The starting design was a nanobody set against the strands and neighboring loops of a TF-B3 domain-containing protein from Brassicaceae, using its framework as well as its three CDR loops.

Target sequence: MLTERGGGGFARDLSSNFLRKLPQDFLERTVHNLGDEVELKMVWGSSWMIPLVRNERGDVFFEKQKWCEFVDDNYITQDHFLAFKHVRDNYLCVIIFDENGIEIMEAPQPRSCCTSPGDSL

Starting nanobody: EVQLVESGGGLVQAGGSLRLSCAASGFTVRLSTIGWYRQAPGKQRVVVASIFSGGGTWYANSVKGRFTISRDNAKNTVYLQMNSLKPEDTAVYYCARFSGKMPGGFDSWGQGTQVTVSS

Modelled complex:
């Protein structure tokens, strides 16, 4: 165990293909502490338990179904930018930056059901 | 000691271009997430571009298509190519590394470089 408190972090956009893969350098700093599941906790206190899946090469991924639930629950889009901070054990703090590069500090509110006036008329 | 030094700022006419450099020491740029932030007078700092350890990039909507972040691993340096500059791009630009140790995003900041875009 190389750290007693936290080992660093990584950041991701929601571009395709590698959204769910944890970076190798992050894993080298923290993998001994993560186990089979991580807690993703937002700065406003909500949290999600996400299983970790490993392939034959040792790459580590957020499990797809739970990851998609996390993304949907937080209204995260491809215009957002996420940062993950390892706090301790299997606990990751998640920070979201909006499309303008501003950190979102409070839980997103659901938008109205209409994306344009024509859709509801 | 981790150190980031920004350079390349200056005065430029609208429509012009500048290339900012962020020379890093004390860590390896290839293995890090590096972001460019800017702060206009009286405004909060906002991230405009990031390059991730895996090589992916992210851009704020206000700069997409105009700004390009890149890195030169041999020089341990990150660049921000800024094209089609607008007066709204006037700000102090900062290079920062994502450390992952504290809440609130990037926590390693350089001294900044002034970019002024005249109309």
């Amino acid at each position: 165990m190389l750290t007693e408190r936290g080992g660093g972090g990584f950041a991701r956009d929601l571009s395709s293909n590698f959204l769910r893969k944890l970076p190798q350098d992050f894993l080298e700093r923290t993998v001994h502490n993560l186990g089979d599941e991580v807690e993703l906790k937002m700065v406003w206190g909500s949290s999600w338990m996400i299983p970790l899946v490993r392939n034959e090469r040792g790459d580590v991924f957020f499990e797809k179904q739970k990851w998609c639930e996390f993304v949907d629950d937080n209204y995260i889009t491809q215009d957002h930018f996420l940062a993950f901070k390892h706090v301790r054990d299997n606990y990751l703090c998640v920070i979201i930056f909006d499309e303008n590069g501003i950190e979102i500090m409070e839980a997103p509110q659901p938008r109205s059901c209409c994306t344009s006036p024509g859709d509801s008329l | 000691e981790v150190q980031l030094v920004e350079s390349g700022g200056g005065l430029v006419q609208a429509g012009g271009s500048l290339r900012l450099s962020c020379a890093a020491s004390g860590f390896t740029v290839r293995l890090s997430t590096i972001g460019w932030y800017r702060q206009a007078p009286g405004k909060q700092r906002v991230v405009v571009a990031s390059i991730f350890s895996g090589g992916g990039t992210w851009y704020a909507n206000s700069v997409k298509g105009r700004f390009t972040i890149s890195r030169d691993n041999a020089k341990n340096t990150v660049y921000l190519q800024m094209n089609s500059l607008k007066p709204e791009d006037t700000a102090v630009y900062y290079c920062a590394r994502f450390s992952g140790k504290m809440p609130g995003g990037f926590d390693s900041w350089g001294q900044g470089t002034q970019v002024t875009v005249s109309s």

Numbering is sequential along each chain and follows no antibody scheme. All structures and effects were computed, and none was measured in an experiment.

The nanobody's Ser50, Phe52 and Trp58 in CDR2 and Phe106 in CDR3 gathered around target Phe81. Framework residues Val47 and Asn61 made backbone hydrogen bonds with target Gly101 and Glu99, respectively, and framework Lys64 formed a salt bridge with target Asp79. Each step edited the best nanobody so far, called the parent, and was compared with it.

In step 1, p.Met102Gly + p.Pro103Leu in CDR3 raised predicted affinity. Met102 had hydrogen-bonded through its backbone to target Lys85, which Pro103 only grazed. Neither replacement held a consistent contact, so the contacts did not explain the gain. Both edits were carried forward.

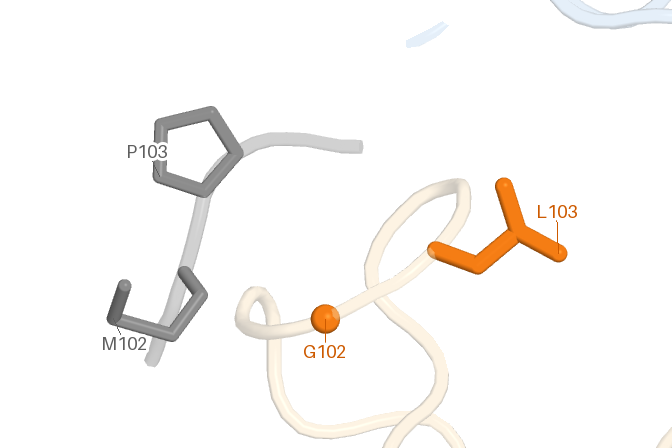
The p.Met102Gly + p.Pro103Leu site, with the old binder laid onto the new pose, old side chains gray and new ones orange; target residues, blue in close-ups, are too distant to appear here. Only one of the repeated predictions is pictured each time, with dashes for its possible hydrogen bonds; the text goes by what most predictions agree on, which may be fewer bonds.

Step 2, p.Leu31Thr in CDR1, left predicted affinity about the same. Leucine had brushed target Asp25 and Arg29, whereas threonine packed against that aspartate. Elsewhere, binder Phe52 gained contact with target Asp13, and binder Gly104 lost a backbone hydrogen bond to target Glu103. These changes may have offset each other, and the parent was kept.

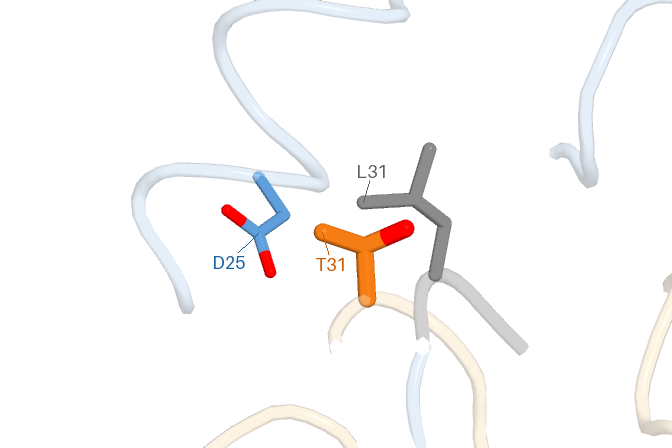
The p.Leu31Thr edit beside target Asp25.

With p.Ser53Lys in CDR2, step 3, predicted affinity fell. Serine had hydrogen-bonded to Asp25 in a target helix, and the variant could not be placed reliably. Although lysine complements aspartate in charge, it may have been too long for a site that suited a short hydroxyl side chain.

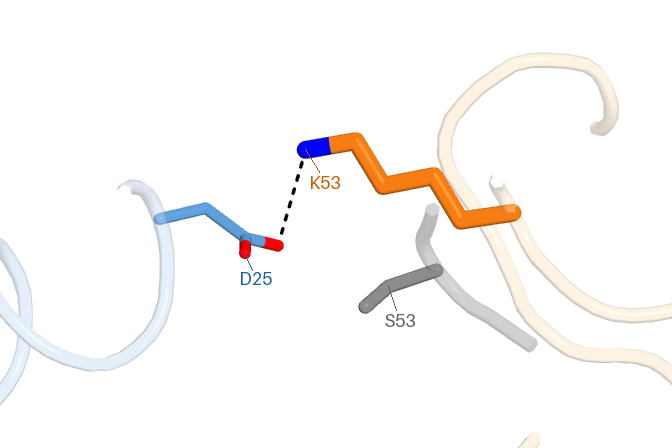
The p.Ser53Lys edit with target Asp25.

Step 4 combined p.Trp58Ser + p.Ser99Tyr, and predicted affinity was far lower. Trp58 had rested on target Asp13 and Phe81 and hydrogen-bonded to the backbone of target Asp79, while Ser99 in CDR3 only skimmed target Gly7 and Lys85. No dependable pose emerged. Losing the large indole ring was a plausible cause, although the pair did not isolate it.

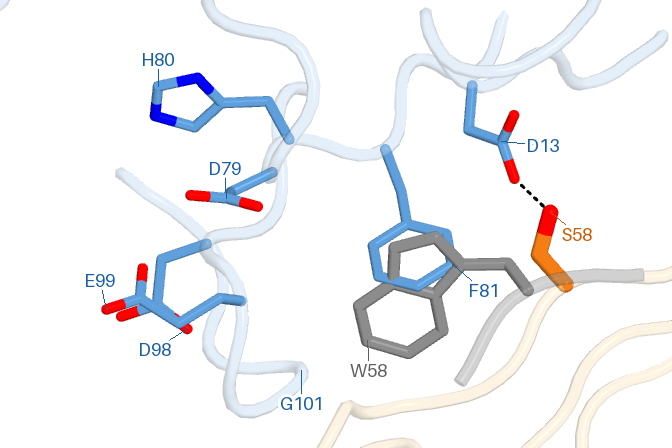
The p.Trp58Ser edit among target residues including Asp13, Asp79 and Phe81.

Step 5, p.Trp58Ile, was computed to be strongly unfavorable, and the binding pose was uncertain. Isoleucine is hydrophobic but offers neither a flat ring for target Phe81 nor a side-chain donor for the backbone of target Asp79. Hydrophobicity alone appeared insufficient here.

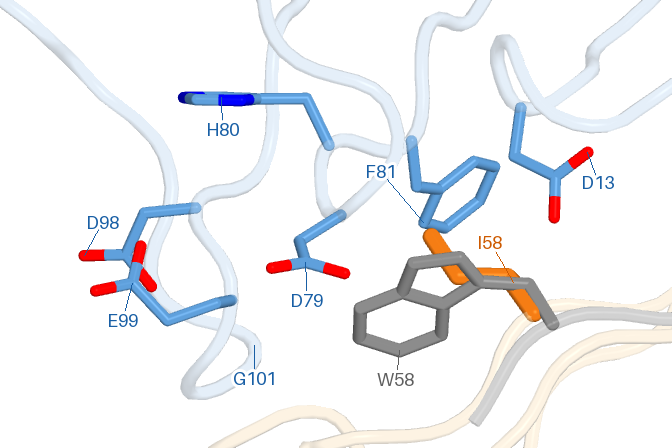
The p.Trp58Ile variant laid onto the parent's pose, near target Asp13, Asp79 and Phe81.

Predicted affinity fell sharply in step 6, p.Leu31Asp + p.Phe52Arg. Leu31 had lain at the edge of the interface, while Phe52 had covered target Ala11, Arg12 and Phe81. Each edit could have brought like charges together, aspartate near target Asp25 and arginine near target Arg12, but without a trustworthy pose this remained conjecture.

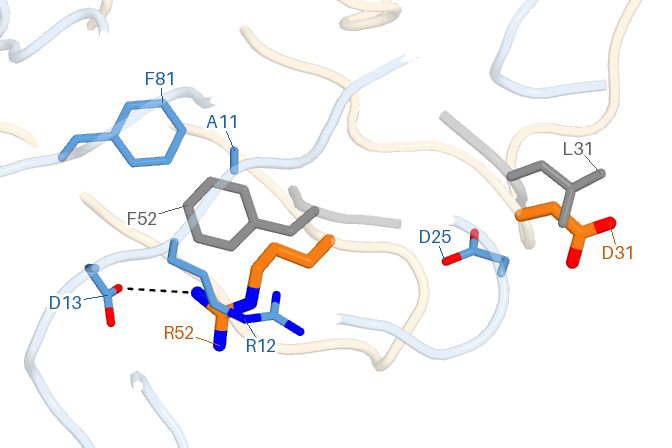
The p.Leu31Asp + p.Phe52Arg edits with target Ala11, Arg12, Asp13, Asp25 and Phe81.

Step 7, p.Ser50Thr + p.Ser99Leu, was computed to be favorable. Thr50 touched target Phe81 more lightly than serine had, while position 99 went from glancing contacts to a backbone-to-backbone hydrogen bond with Gly9 in a target strand. Leucine's side chain cannot make that bond, so any contribution to it was presumably through positioning CDR3. Other contacts came and went, with framework Gln44 reaching target Ile102 and binder Phe98 leaving target Phe84. Neither edit could be credited alone, and both entered the parent.

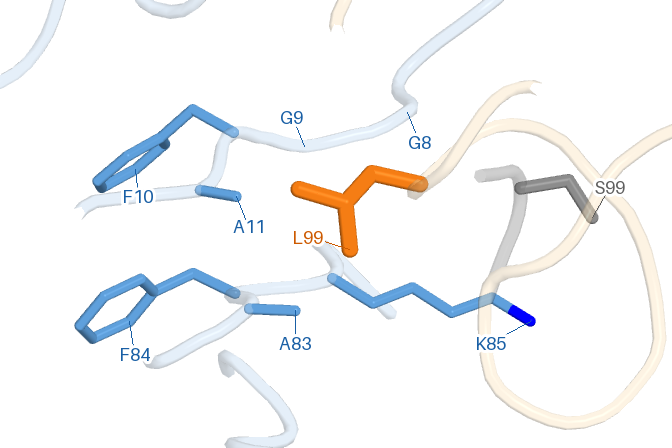
The p.Ser99Leu edit beside target Gly8 to Ala11 and Ala83 to Lys85.

For p.Phe52Asp + p.Leu99Trp, step 8, predicted affinity was lower. Asp52 exchanged the ring's broad packing for a salt bridge with target Arg12. Trp99 spread over target Gly8 to Phe10 and Ala83 to Lys85 but lacked the backbone bond to target Gly9. The new contacts apparently did not repay those lost, and the pair was dropped.

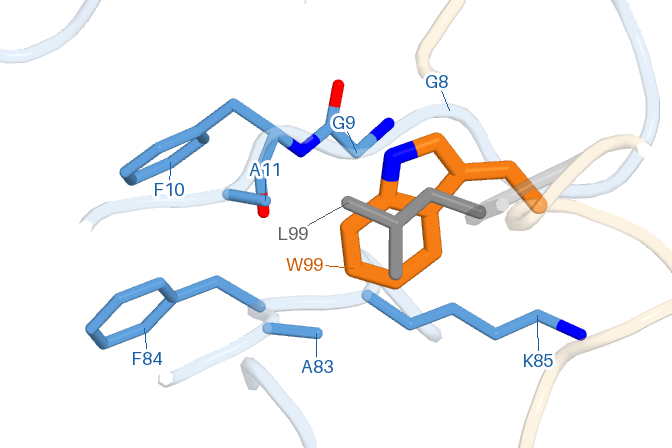
The p.Leu99Trp edit with target Gly8 to Ala11 and Ala83 to Lys85.

Step 9 introduced p.Gly54Glu in CDR2, and predicted affinity rose. Glycine had made no lasting contact, whereas glutamate formed a salt bridge with target Arg12 and lay against target Phe18. Binder Phe106 also gained packing on target Phe97. The benefit probably came from pairing with the arginine from an unused position while keeping the binder's Phe52 ring. This variant became the parent.

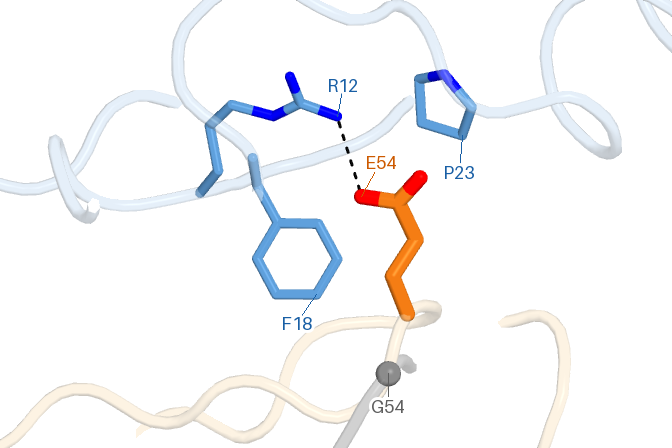
The p.Gly54Glu edit with target Arg12, Phe18 and Pro23.

In step 10, p.Phe52Met + p.Glu54Met lowered predicted affinity greatly. Met52 kept the ring's partners except target Asp13, but Met54 hardly reached target Arg12, giving up both the salt bridge and the packing on target Phe18. A flexible, neutral side chain supplies neither a rigid face nor a charge, and either loss could have mattered.

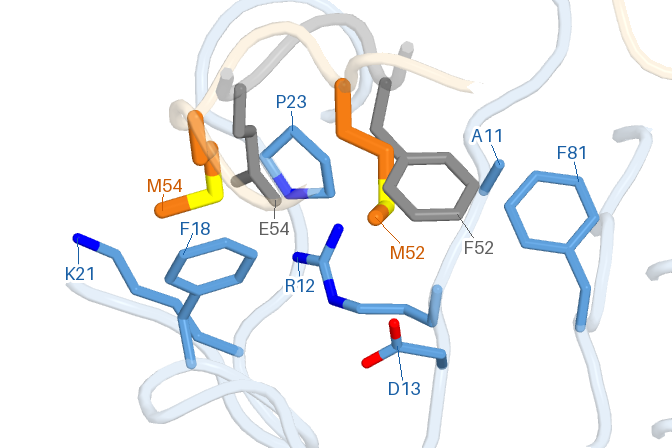
The p.Phe52Met + p.Glu54Met edits near target Arg12, Asp13, Phe18 and Phe81.

Step 11, p.Trp58Phe + p.Gly102Ile, gave much lower predicted affinity. Phe58 still met target Phe81 and Gly101 but lost the hydrogen bond to target Asp79 and the packing on target Glu99. Ile102 retained a backbone hydrogen bond to target Lys85, which Gly102 made in this parent. The pose also shifted, making the cost hard to apportion.

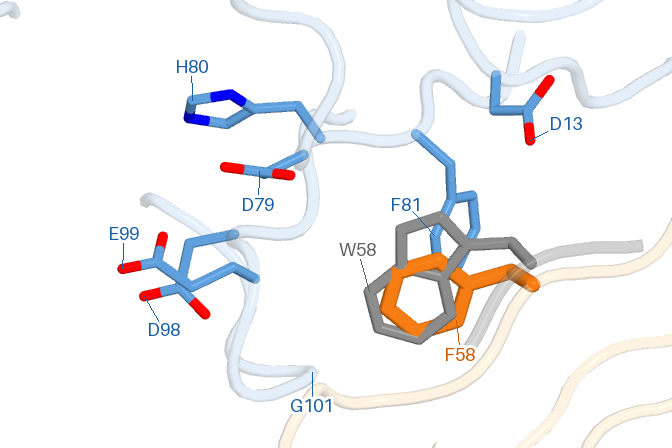
The p.Trp58Phe edit with target Asp79, Phe81, Glu99 and Gly101.

Predicted affinity was essentially unchanged by step 12, p.Lys101Ser + p.Gly105Ile in CDR3. Position 101 swapped a faint contact with target Lys85 for one with target Arg5. Ile105 packed against target Ile95 and Phe97, where glycine had only grazed the former. Added hydrophobic contact thus brought no evident net benefit, and the parent stayed.

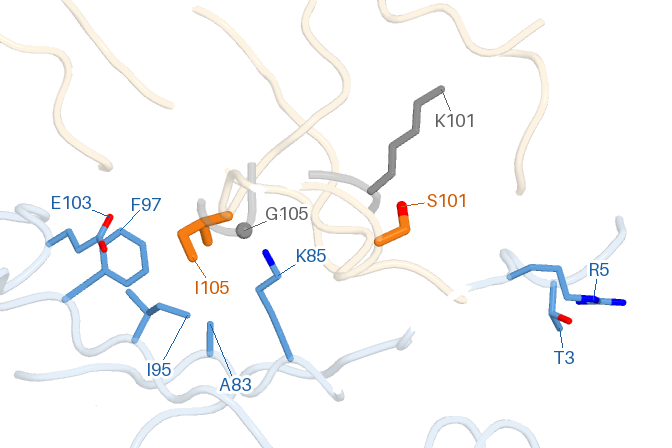
The p.Lys101Ser + p.Gly105Ile edits near target Arg5, Lys85, Ile95 and Phe97.

Step 13, p.Phe52Val, was computed to be unfavorable. Valine kept contact with target Ala11 and Phe81 but no longer reached target Arg12 or Asp13, and binder Trp58 lost its packing on target Glu99 and Gly101. This single edit suggested that the phenyl ring both spanned the strand surface and helped seat its neighbors.

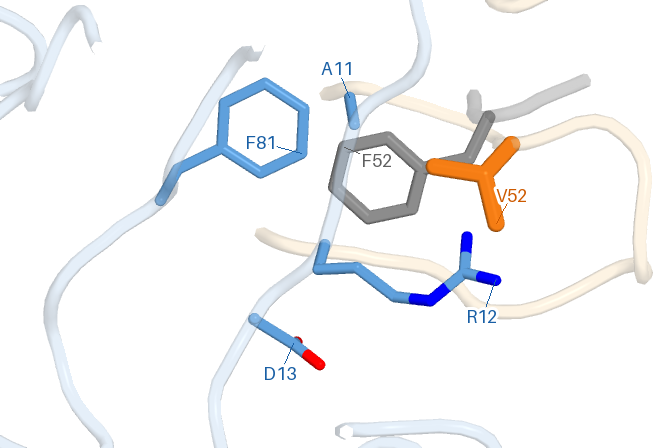
The p.Phe52Val edit with target Ala11, Arg12, Asp13 and Phe81.

When step 14 made p.Trp58Phe alone, predicted affinity fell. The smaller ring again lay on target Phe81 and Gly101, but it missed target Glu99 and had no NH to offer target Asp79. The fall was smaller than in step 11, implying that Ile102 had added a cost there, at least alongside Phe58.

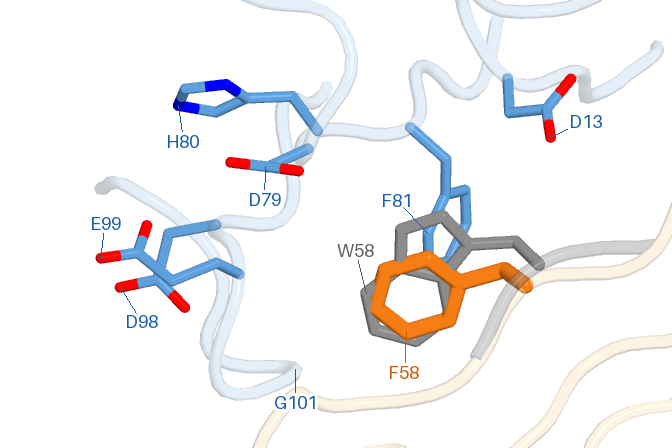
The single p.Trp58Phe edit near target Asp79, Phe81, Glu99 and Gly101.

With p.Trp58Met in step 15, predicted affinity was far lower. No pose was reliable enough to show what replaced tryptophan's packing and hydrogen bond. Methionine, like isoleucine, cost more than phenylalanine, suggesting that an aromatic ring preserved part of the indole's role.

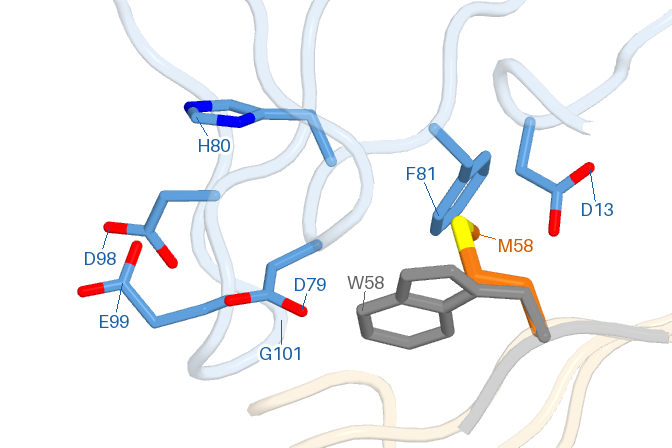
The p.Trp58Met variant laid onto the parent's pose, beside target Asp79, Phe81, Glu99 and Gly101.

Step 16, p.Thr33Glu + p.Trp58Met, was computed to be highly unfavorable. Thr33 in CDR1 had scarcely met target Ala11, whereas glutamate hydrogen-bonded to the backbone of target Gly9 and formed a salt bridge with target Lys85. Met58 lay on target Phe81 and Phe97 without the bond to target Asp79. The pose moved, and binder Phe52 and Glu54 both lost their hold on target Arg12. The new polar contacts apparently could not compensate for the disruption in CDR2.

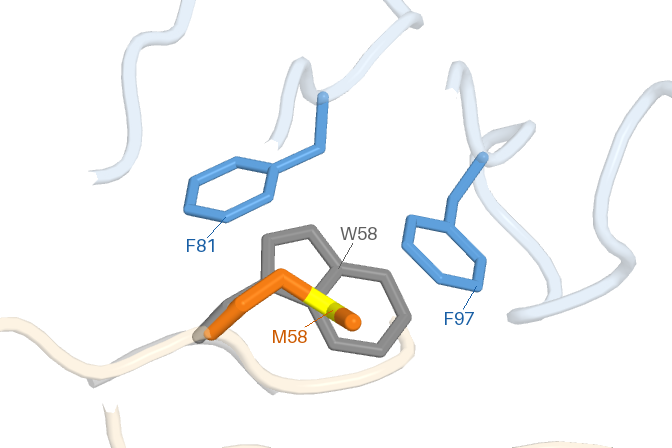
The p.Trp58Met edit with target Phe81 and Phe97, the old binder laid onto the new pose.

In step 17, p.Leu31Asp + p.Gly56Phe, predicted affinity fell steeply. Asp31, like leucine, only brushed target Asp25, while Phe56 in CDR2 gained packing on target Phe18 where glycine had no regular partner. These contacts did not explain the fall. Repulsion between the aspartates and loss of glycine's backbone freedom were both possible.

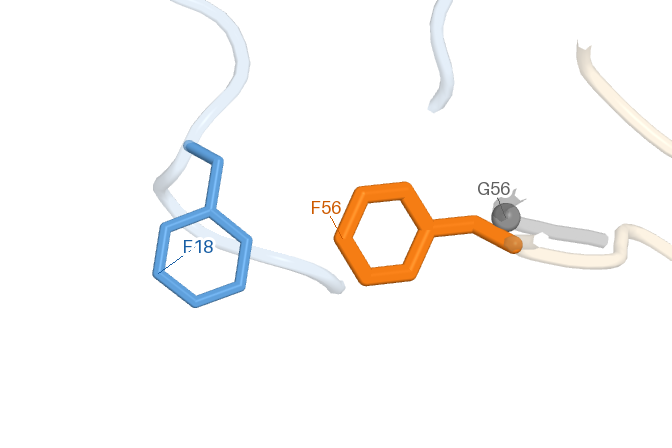
The p.Gly56Phe edit beside target Phe18.

The best design overall came from step 9 and carried p.Ser50Thr + p.Gly54Glu + p.Ser99Leu + p.Met102Gly + p.Pro103Leu. Its predicted affinity was far higher than the starting design's, and its interface was modelled with moderate confidence.

Final nanobody: EVQLVESGGGLVQAGGSLRLSCAASGFTVRLSTIGWYRQAPGKQRVVVATIFSEGGTWYANSVKGRFTISRDNAKNTVYLQMNSLKPEDTAVYYCARFLGKGLGGFDSWGQGTQVTVSS

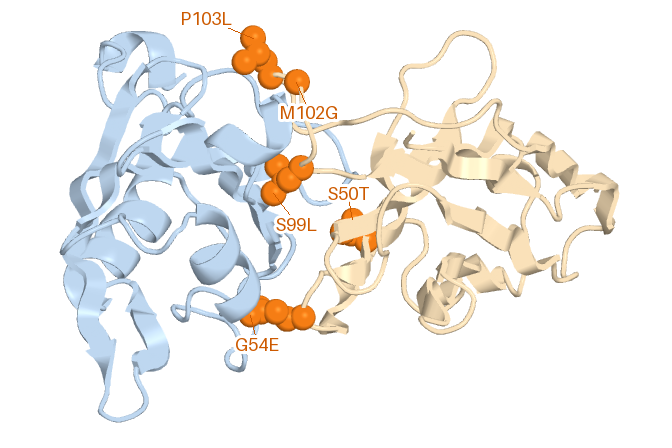
The whole final complex, with the target pale blue, the binder pale orange and side chains that differ from the start as orange spheres.

For this target, the predictions favored an interface built around CDR2. Binder position 58 did best with tryptophan, which combined packing on target Phe81, Glu99 and Gly101 with a hydrogen bond to the backbone of target Asp79. Position 52 favored phenylalanine across target Ala11 to Asp13 and Phe81, position 54 an acidic side chain reaching target Arg12, and position 53 small, polar serine over lysine. The binder's Thr50 with Leu99, and Gly102 with Leu103, were supported only as pairs. Its framework held the target loop from Glu99 to Ile102 through Gln44, Val46, Val47, Ala60 and Asn61, and target Asp79 through Lys64, although no edit tested these positions.

The predictions argued against smaller or non-aromatic side chains at binder positions 52 and 58, even when the variant gained a salt bridge or packing elsewhere. They also suggested caution with Asp31, Phe56 and Ile102 in the binder, each seen only in unfavorable pairs.